# Antibody Fv variants against ribosomal protein uS10

The target is small ribosomal subunit protein uS10 from a Micrarchaeota archaeon.

Target sequence: MGKVRIKLLGRDSKELDELCRQIVEIAKAGGVRVSGPIPLPTKKLIVPTRRTPCGDGSDTYERWIMKIHKRLIEIEGDERILRQIIRVKVPDTVRIEMTIS

Starting Fv, numbered sequentially along each chain: VH: QVQLQQSGPRLVRPSQTLSLTCAISGDSIKMFDLQWSWIRQSPSRGLEWLGRTYHLIGWKNDYAVSVKSRITVNPDTSRNQFTLQLNSVTPEDTALYYCARAKVTIGSGGGSYFDYWGQGTLVTVSS VL: QSALTQPASVSGSPGQSITISCTGTSSDIGGYNYVNWYQQHPDKAPKVLLYEVSKRASGVSSRFSGSKSGNTASLTISGLQAEDQADYHCSSVDNNAETVFGGGTKLTVL

Backbone model:
């Protein structure tokens, strides 16, 4: 059975770490090998945006920069355990990507 | 599978409000790296970006200067959709209207691109 | 009148290379690396080809390449094919954080 890589991306590191805890506990309870959560390099999300409106709209440009935190979990592939992990409730502020290697 | 499904009236009288809805499936309207836009297309002006809504710390809206006084774009998280309202329309607002998802690239210069579009709604403004 | 200037039409024969230009100002193309290119077939929504000047979107052929110099961006299509016949639109972001589009270029494959 190959390994499953689970990447979690979000702007709130506490929210990510809680999700990681849930996933790791599912894997441990199922008796499969688990690595992580590994913090991957934090990346920037840069959003050009308008400033709060005031006046006729001239000089309304600014850049918002926020940190996107990333976590990686690797688990031994097991169909029963993956079915449990898929049922974890994921907030809409978190993106999860799963790949099987 | 991400899909954007548009709805709304195709005929609007001058001086009235044009209202369109874009329903999103396959992703959340609140995703931190996505923005949700209205874009229109006409033979005389080509593609024209009108405005967007997106969630960062809170909900934000950016509107094109050309329509800023008349436009509102509202998100609806409970229905996972967003709307366009364009007030006081004239025949010059006749166009094919698209909603579109913009993907904001992480770890680069802050660019974005429209990777999913609705089916388009041809709106005619005529008396 | 569009914010970015593109030629109205371009033509080429199968197998040739063609280039479509997109000219703006120092307040958009010249000031930022946010140039995107979109392909639009008749009765279809636009489809992204390139973003950030030269990066290809997922699934886009390496026959499509992009560059910019000063205030002008270029889309180059090599090995021209019949299915490349479409309208092509450039876009950028300006100092007002607005997305601005070119007027579009109709590519005819002879």
């Amino acid at each position: 059975m190959g390994k499953v890589r689970i990447k979690l991306l979000g702007r709130d590191s506490k929210e990510l770490d809680e999700l990681c805890r849930q996933i790791v506990e599912i894997a441990k309870a199922g008796g499969v090998r688990v690595s992580g959560p590994i913090p991957l390099p934090t990346k920037k999300l840069i959003v050009p945006t308008r400033r709060t409106p005031c006046g006729d709209g001239s000089d309304t440009y600014e850049r918002w920069i926020m940190k996107i935190h990333k976590r990686l979990i690797e688990i031994e592939g097991d169909e029963r355990i993956l079915r449990q992990i898929i049922r974890v409730k994921v907030p809409d502020t978190v993106r999860i990507e799963m790949t099987i290697s | 599978q991400v899909q954007l499904q548009q709805s709304g009236p195709r005929l609007v009288r001058p001086s009235q409000t044009l209202s369109l809805t874009c329903a999103i499936s396959g992703d959340s309207i609140k995703m931190f790296d996505l923005q949700w836009s209205w874009i229109r297309q006409s033979p005389s002006r080509g593609l024209e970006w009108l405005g967007r809504t997106y969630h960062l710390i809170g909900w934000k809206n950016d509107y094109a200067v050309s329509v800023k006084s008349r436009i509102t774009v509202n998100p609806d998280t409970s229905r996972n959709q967003f709307t366009l309202q364009l007030n006081s329309v004239t025949p010059e607002d006749t166009a094919l209207y698209y909603c579109a998802r913009a993907k904001v690239t992480i770890g680069s210069g802050g660019g974005s691109y429209f990777d999913y579009w609705g089916q388009g709604t041809l709106v005619t403004v005529s008396s | 009148q569009s914010a970015l200037t593109q030629p109205a039409s371009v033509s080429g024969s199968p197998g040739q290379s063609i280039t479509i230009s997109c000219t703006g100002t120092s307040s958009d193309i010249g000031g930022y690396n946010y140039v995107n290119w979109y392909q639009q077939h008749p009765d279809k929504a636009p489809k992204v080809l390139l973003y950030e000047v030269s990066k290809r979107a997922s699934g886009v052929s390496s026959r499509f390449s992009g560059s910019k110099s000063g205030n002008t961006a270029s889309l180059t299509i090599s090995g021209l094919q019949a299915e490349d016949q479409a309208d092509y639109h450039c876009s950028s972001v300006d100092n007002n954080a607005e997305t601005v589009f070119g007027g579009g270029t109709k590519l005819t494959v002879l």

All structures here are modeled, and every effect on binding is a prediction rather than a measurement.

Step 1. The binder with VH D27->W and VH G107->Q should bind far less avidly than the template (the best design so far, here the starting Fv). In the template, VH D27 forms a salt bridge with target R95, and VH G107 hydrogen-bonds backbone to backbone with target K44. The variant cannot be placed reliably on the target. Losing the charge or the glycine's flexibility could each be responsible, and neither mutation is kept.

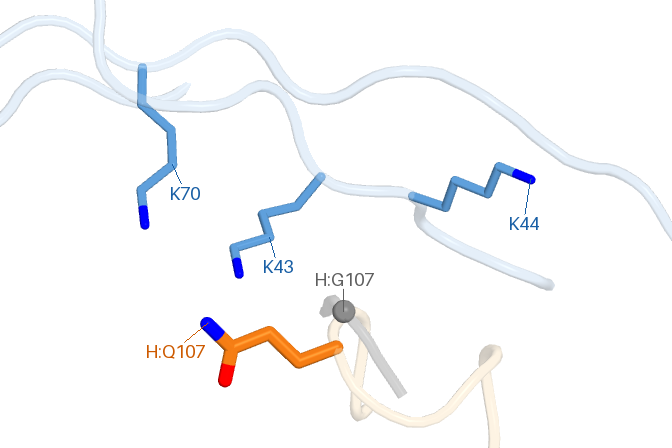
VH G107->Q overlaid on the template's pose near target K43, K44 and K70, with the old residue gray, the new one orange and the target blue. Each close-up shows one of several predicted models, with close polar atoms joined by dashes; a bond that most other predictions lack is treated as absent in the text.

Step 2. As a variant of the template, VH D33->E with VH L56->W is predicted to be a much weaker binder. VH D33 forms a salt bridge with target R95, while VH L56 lies against target V47, W64 and M66 and hydrogen-bonds to R11 through its backbone. No dependable binding mode emerges for the variant. The longer acid may misalign the bridge, or the indole may not fit; both are dropped.

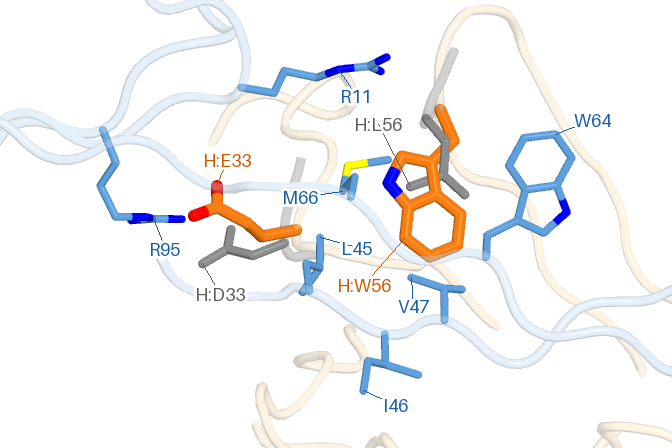
VH L56->W and VH D33->E overlaid on the template's pose, with target residues including V47, W64, M66 and R95.

Step 3. In our computational screen, VL N95->W is predicted to weaken binding. The asparagine, in CDR-L3, only grazes target Y61, and with tryptophan the Fv's placement becomes uncertain. A large ring may be hard to accommodate at this edge of the interface. The template is unchanged.

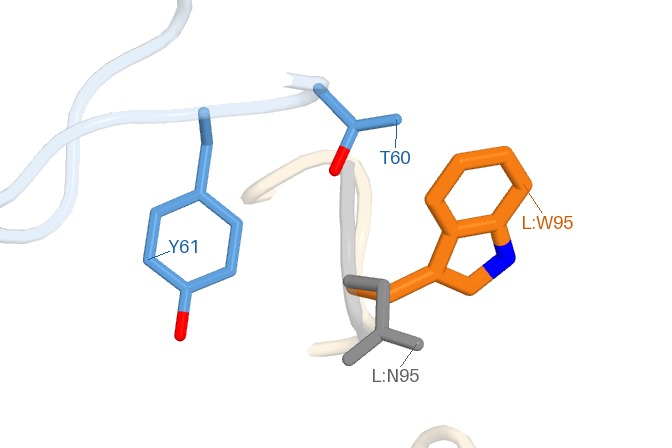
VL N95->W with target T60 and Y61.

Step 4. Versus the template, VH G58->A with VL V93->F is expected to bind better. VH position 58 has no consistent target contact before or after. VL V93 has none either, but the phenylalanine reaches from CDR-L3 to target P48, and aromatic rings generally pack well against proline. Elsewhere, VH M31 meets target V94, VH D33 meets target L45 and VL Y32 hydrogen-bonds to target Y61, while VH R52 loses its bond to the target P48 backbone. Neither mutation can be credited alone, and both enter the template.

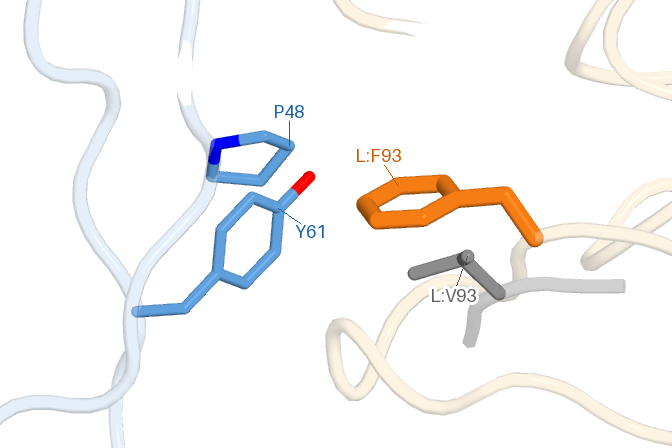
VL V93->F with target P48 and Y61.

Step 5. As a result of VH T105->I, predicted affinity is gained. This CDR-H3 residue becomes more hydrophobic but only brushes target L45 in either form, and VH L56 loses contact with target M66. The contacts do not explain the gain. The mutation is carried forward.

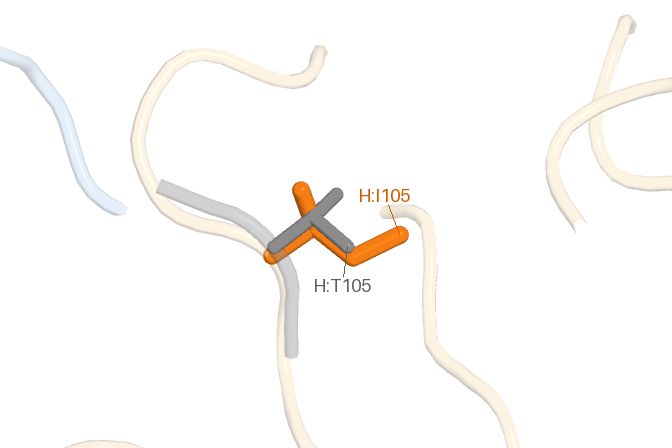
VH T105->I, with no target residue close enough to draw.

Step 6. The binder with VH K60->S and VL F93->Y is expected to bind far less avidly than the template. VH K60, in CDR-H2, lightly touches target T49 and W64, and VL F93 rests against target P48 and Y61. The variant yields no trustworthy complex. Shortening the lysine or adding a hydroxyl to a packed ring could each be costly, and this step cannot separate them. Neither is kept.

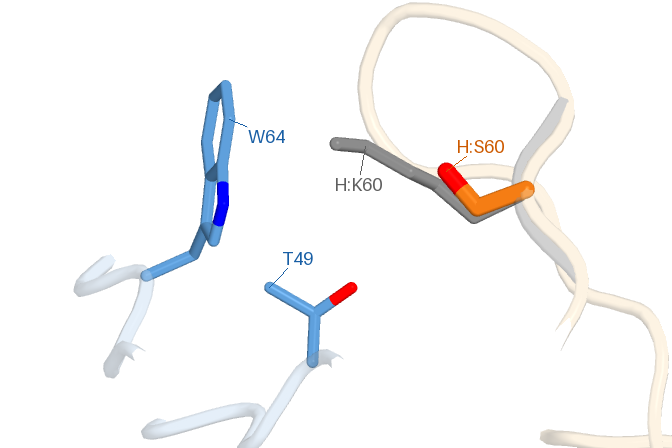
VH K60->S overlaid on the template's pose, with target T49 and W64.

Step 7. As a variant of the template, VH F32->Y is predicted to be about as effective a binder. This CDR-H1 ring sits among target L9, G10, R11, L45, I68, T93, V94 and R95. Tyrosine gives up L45, T93 and V94 and picks up M66, with some repacking nearby. The site appears to accept either ring, and the template retains phenylalanine.

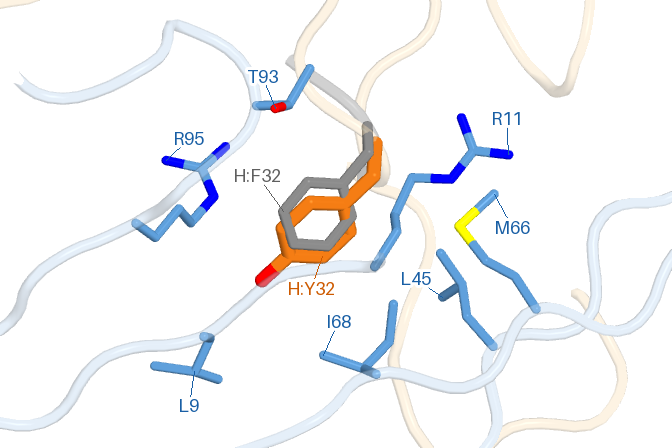
VH F32->Y with target L9, R11, L45, M66, I68, T93 and R95.

Step 8. In our screen, VH L56->F with VH I106->V is predicted to weaken binding greatly. The phenylalanine keeps target V47 and W64, adds L45, I65 and M66, and makes a backbone hydrogen bond to R11. The valine keeps target K43 but trades I68 for L45. Among other shifts, VH I57 loses target W64, and VH K68 approaches the like-charged target R50. The larger ring may displace its neighbors, or the valine may be too short, so added contacts need not mean a better fit. Both mutations are dropped.

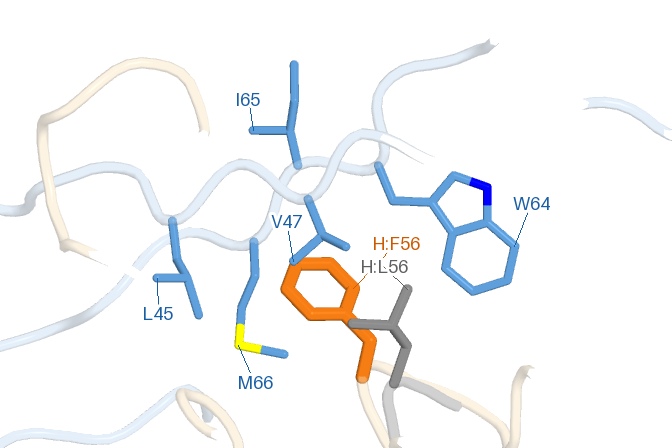
VH L56->F with target L45, V47, W64, I65 and M66.

Step 9. Versus the template, VL D94->E is predicted to bind about equally well. Neither acid makes a lasting target contact, and the charge is conserved, which may explain the tolerance. VH R52 regains its hydrogen bond to the target P48 backbone, while VL Y32 loses its bond to target Y61. The template stands.

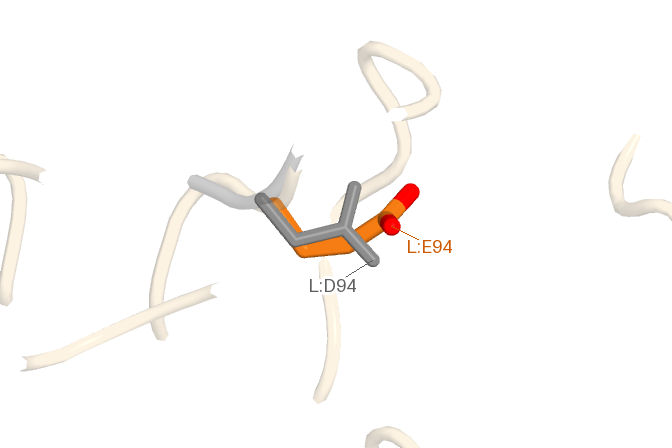
VL D94->E, with no target residue close enough to draw.

Step 10. As a result of VL N95->I, predicted affinity drops. The asparagine skims target D59, T60 and Y61. Isoleucine makes a backbone hydrogen bond to target T60, while VH F32 loses target R11. Together with step 3, this suggests that a small polar side chain suits this fairly polar edge better than a hydrophobic one. Asparagine stays.

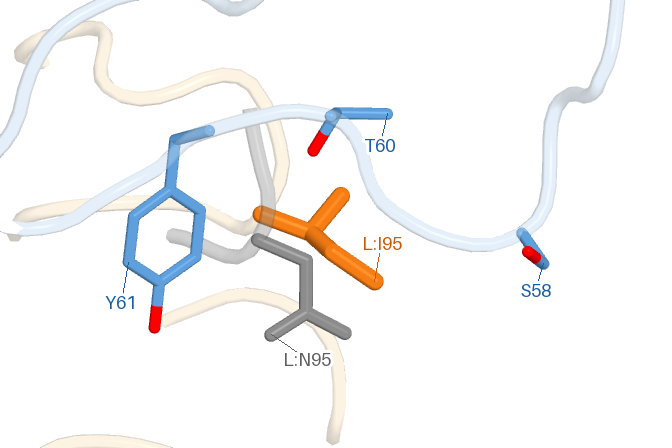
VL N95->I with target S58, T60 and Y61.

Step 11. The binder with VH G110->I is expected to bind far less avidly than the template. This CDR-H3 glycine just reaches target I46 and P48, and the variant has no reliable placement. A branched side chain may lack room or prevent a backbone shape that glycine allows. Glycine is retained.

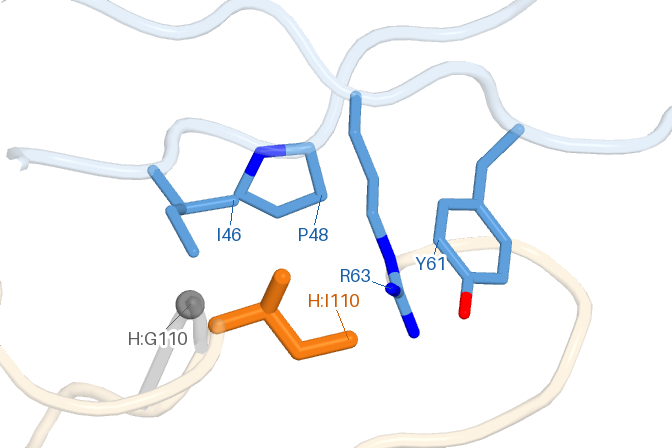
VH G110->I with target I46, P48, Y61 and R63.

Step 12. As a variant of the template, VH K60->S alone is predicted to be a much weaker binder. The complex is again poorly defined, so this mutation is enough to account for step 6, leaving the effect of VL F93->Y unknown. The lysine's faint contacts with target T49 and W64 do not explain so large a loss, though its reach or charge may matter. Lysine stays.

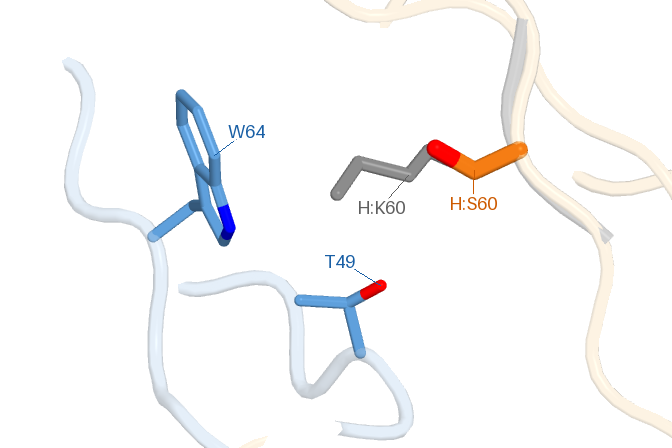
VH K60->S alone, overlaid on the template's pose near target T49 and W64.

Step 13. In our screen, VH M31->Y is predicted to weaken binding. The CDR-H1 methionine lies against target V94 and R95, whereas tyrosine keeps only R95. VH F32 also loses target R11, although VH L56 regains target M66. A flexible chain may follow this surface better than a rigid ring. The mutation is not kept.

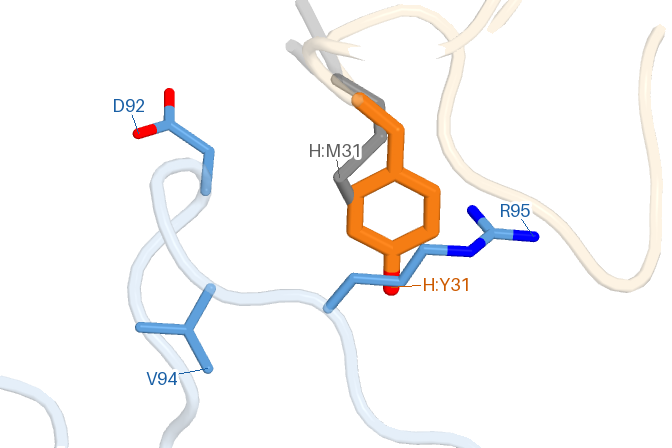
VH M31->Y with target D92, V94 and R95.

Step 14. Versus the template, VH Y54->F is predicted to bind better. The CDR-H2 ring stays against target V47 but loses its hydrogen bond to T49. VH R52 and VH K60 gain hydrogen bonds to the target backbone at P48 and R50, respectively, and VH L56 recovers target M66. VH F32, D33 and D62 lose packing against target R11, L45 and R50, respectively. Removing the hydroxyl may let neighboring polar side chains settle against the target strand. The mutation joins the template.

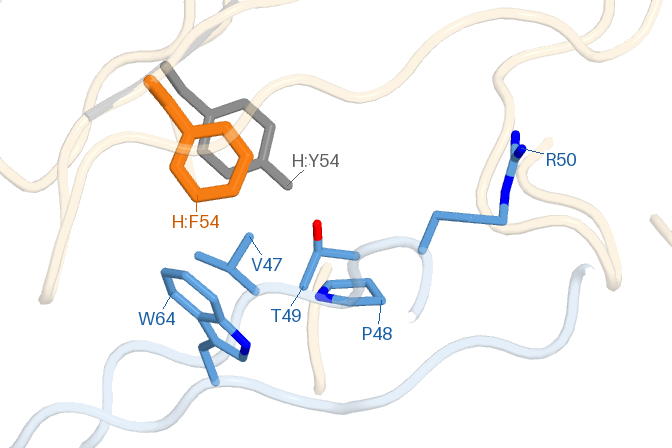
VH Y54->F with target V47, P48, T49, R50 and W64.

Step 15. As a result of VH S28->N and VL D94->E, predicted affinity is essentially neither gained nor lost. The serine's hydrogen bond to target D92 gives way to a glancing contact, and VH M31 also loses that residue. VL position 94 still has no consistent target contact. The serine's bond appears dispensable, and neither mutation is adopted.

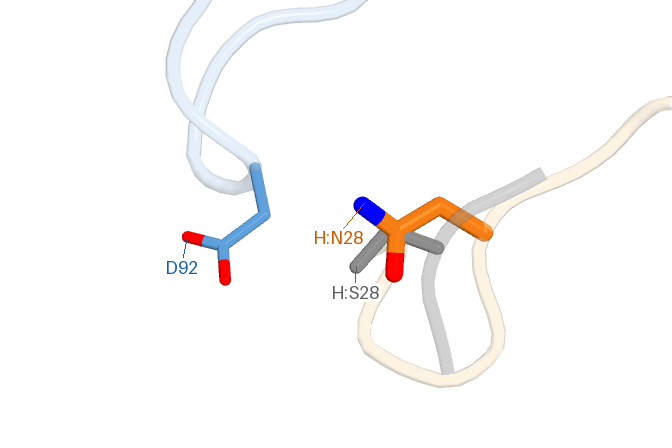
VH S28->N with target D92.

The best design is the template from step 14, carrying VH Y54->F, VH G58->A, VH T105->I and VL V93->F. It is predicted to bind far better than the starting Fv, with moderate confidence in its modeled interface.

Final sequence: VH: QVQLQQSGPRLVRPSQTLSLTCAISGDSIKMFDLQWSWIRQSPSRGLEWLGRTFHLIAWKNDYAVSVKSRITVNPDTSRNQFTLQLNSVTPEDTALYYCARAKVIIGSGGGSYFDYWGQGTLVTVSS VL: QSALTQPASVSGSPGQSITISCTGTSSDIGGYNYVNWYQQHPDKAPKVLLYEVSKRASGVSSRFSGSKSGNTASLTISGLQAEDQADYHCSSFDNNAETVFGGGTKLTVL

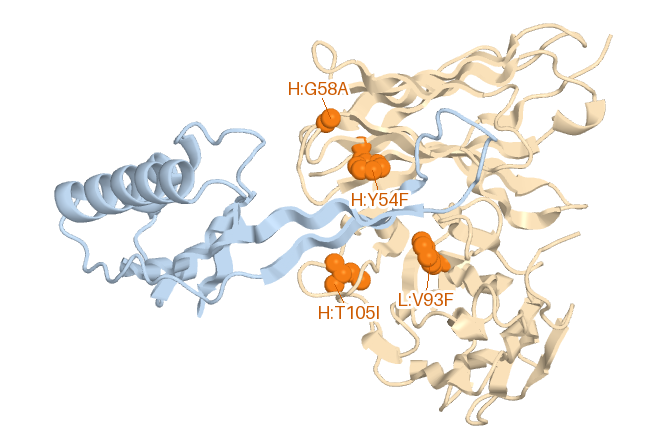
The final complex, with the target pale blue, the Fv pale orange and side chains that differ from the start as orange spheres.

Against this target, the predictions favor hydrophobic packing along the strands, bordered by polar contacts. That means phenylalanine or tyrosine at VH 32 against target L9 and I68, flexible methionine at VH 31, and phenylalanine at VH 54 against target V47. They also favor isoleucine at VH 105, and phenylalanine at VL 93 over target P48 and Y61, introduced together with alanine at VH 58. Aliphatic VH L56 and I57 cover target W64, while VH V104 and I106 cover target L45 and I68.

In the best model, acidic VH D27 and D33 pair with target R95, VL E98 pairs with target R50, and VH K60 and D62 hydrogen-bond to target T49 and the R50 backbone. Of these, only the lysine is tested alone. The predictions disfavor shortening it to serine, adding bulk at VH G110, or placing large hydrophobic residues at VL 95. Aromatic residues at VH 56 and changes to VH D27, D33, I106 or G107 also look risky, although that evidence comes only from paired mutations.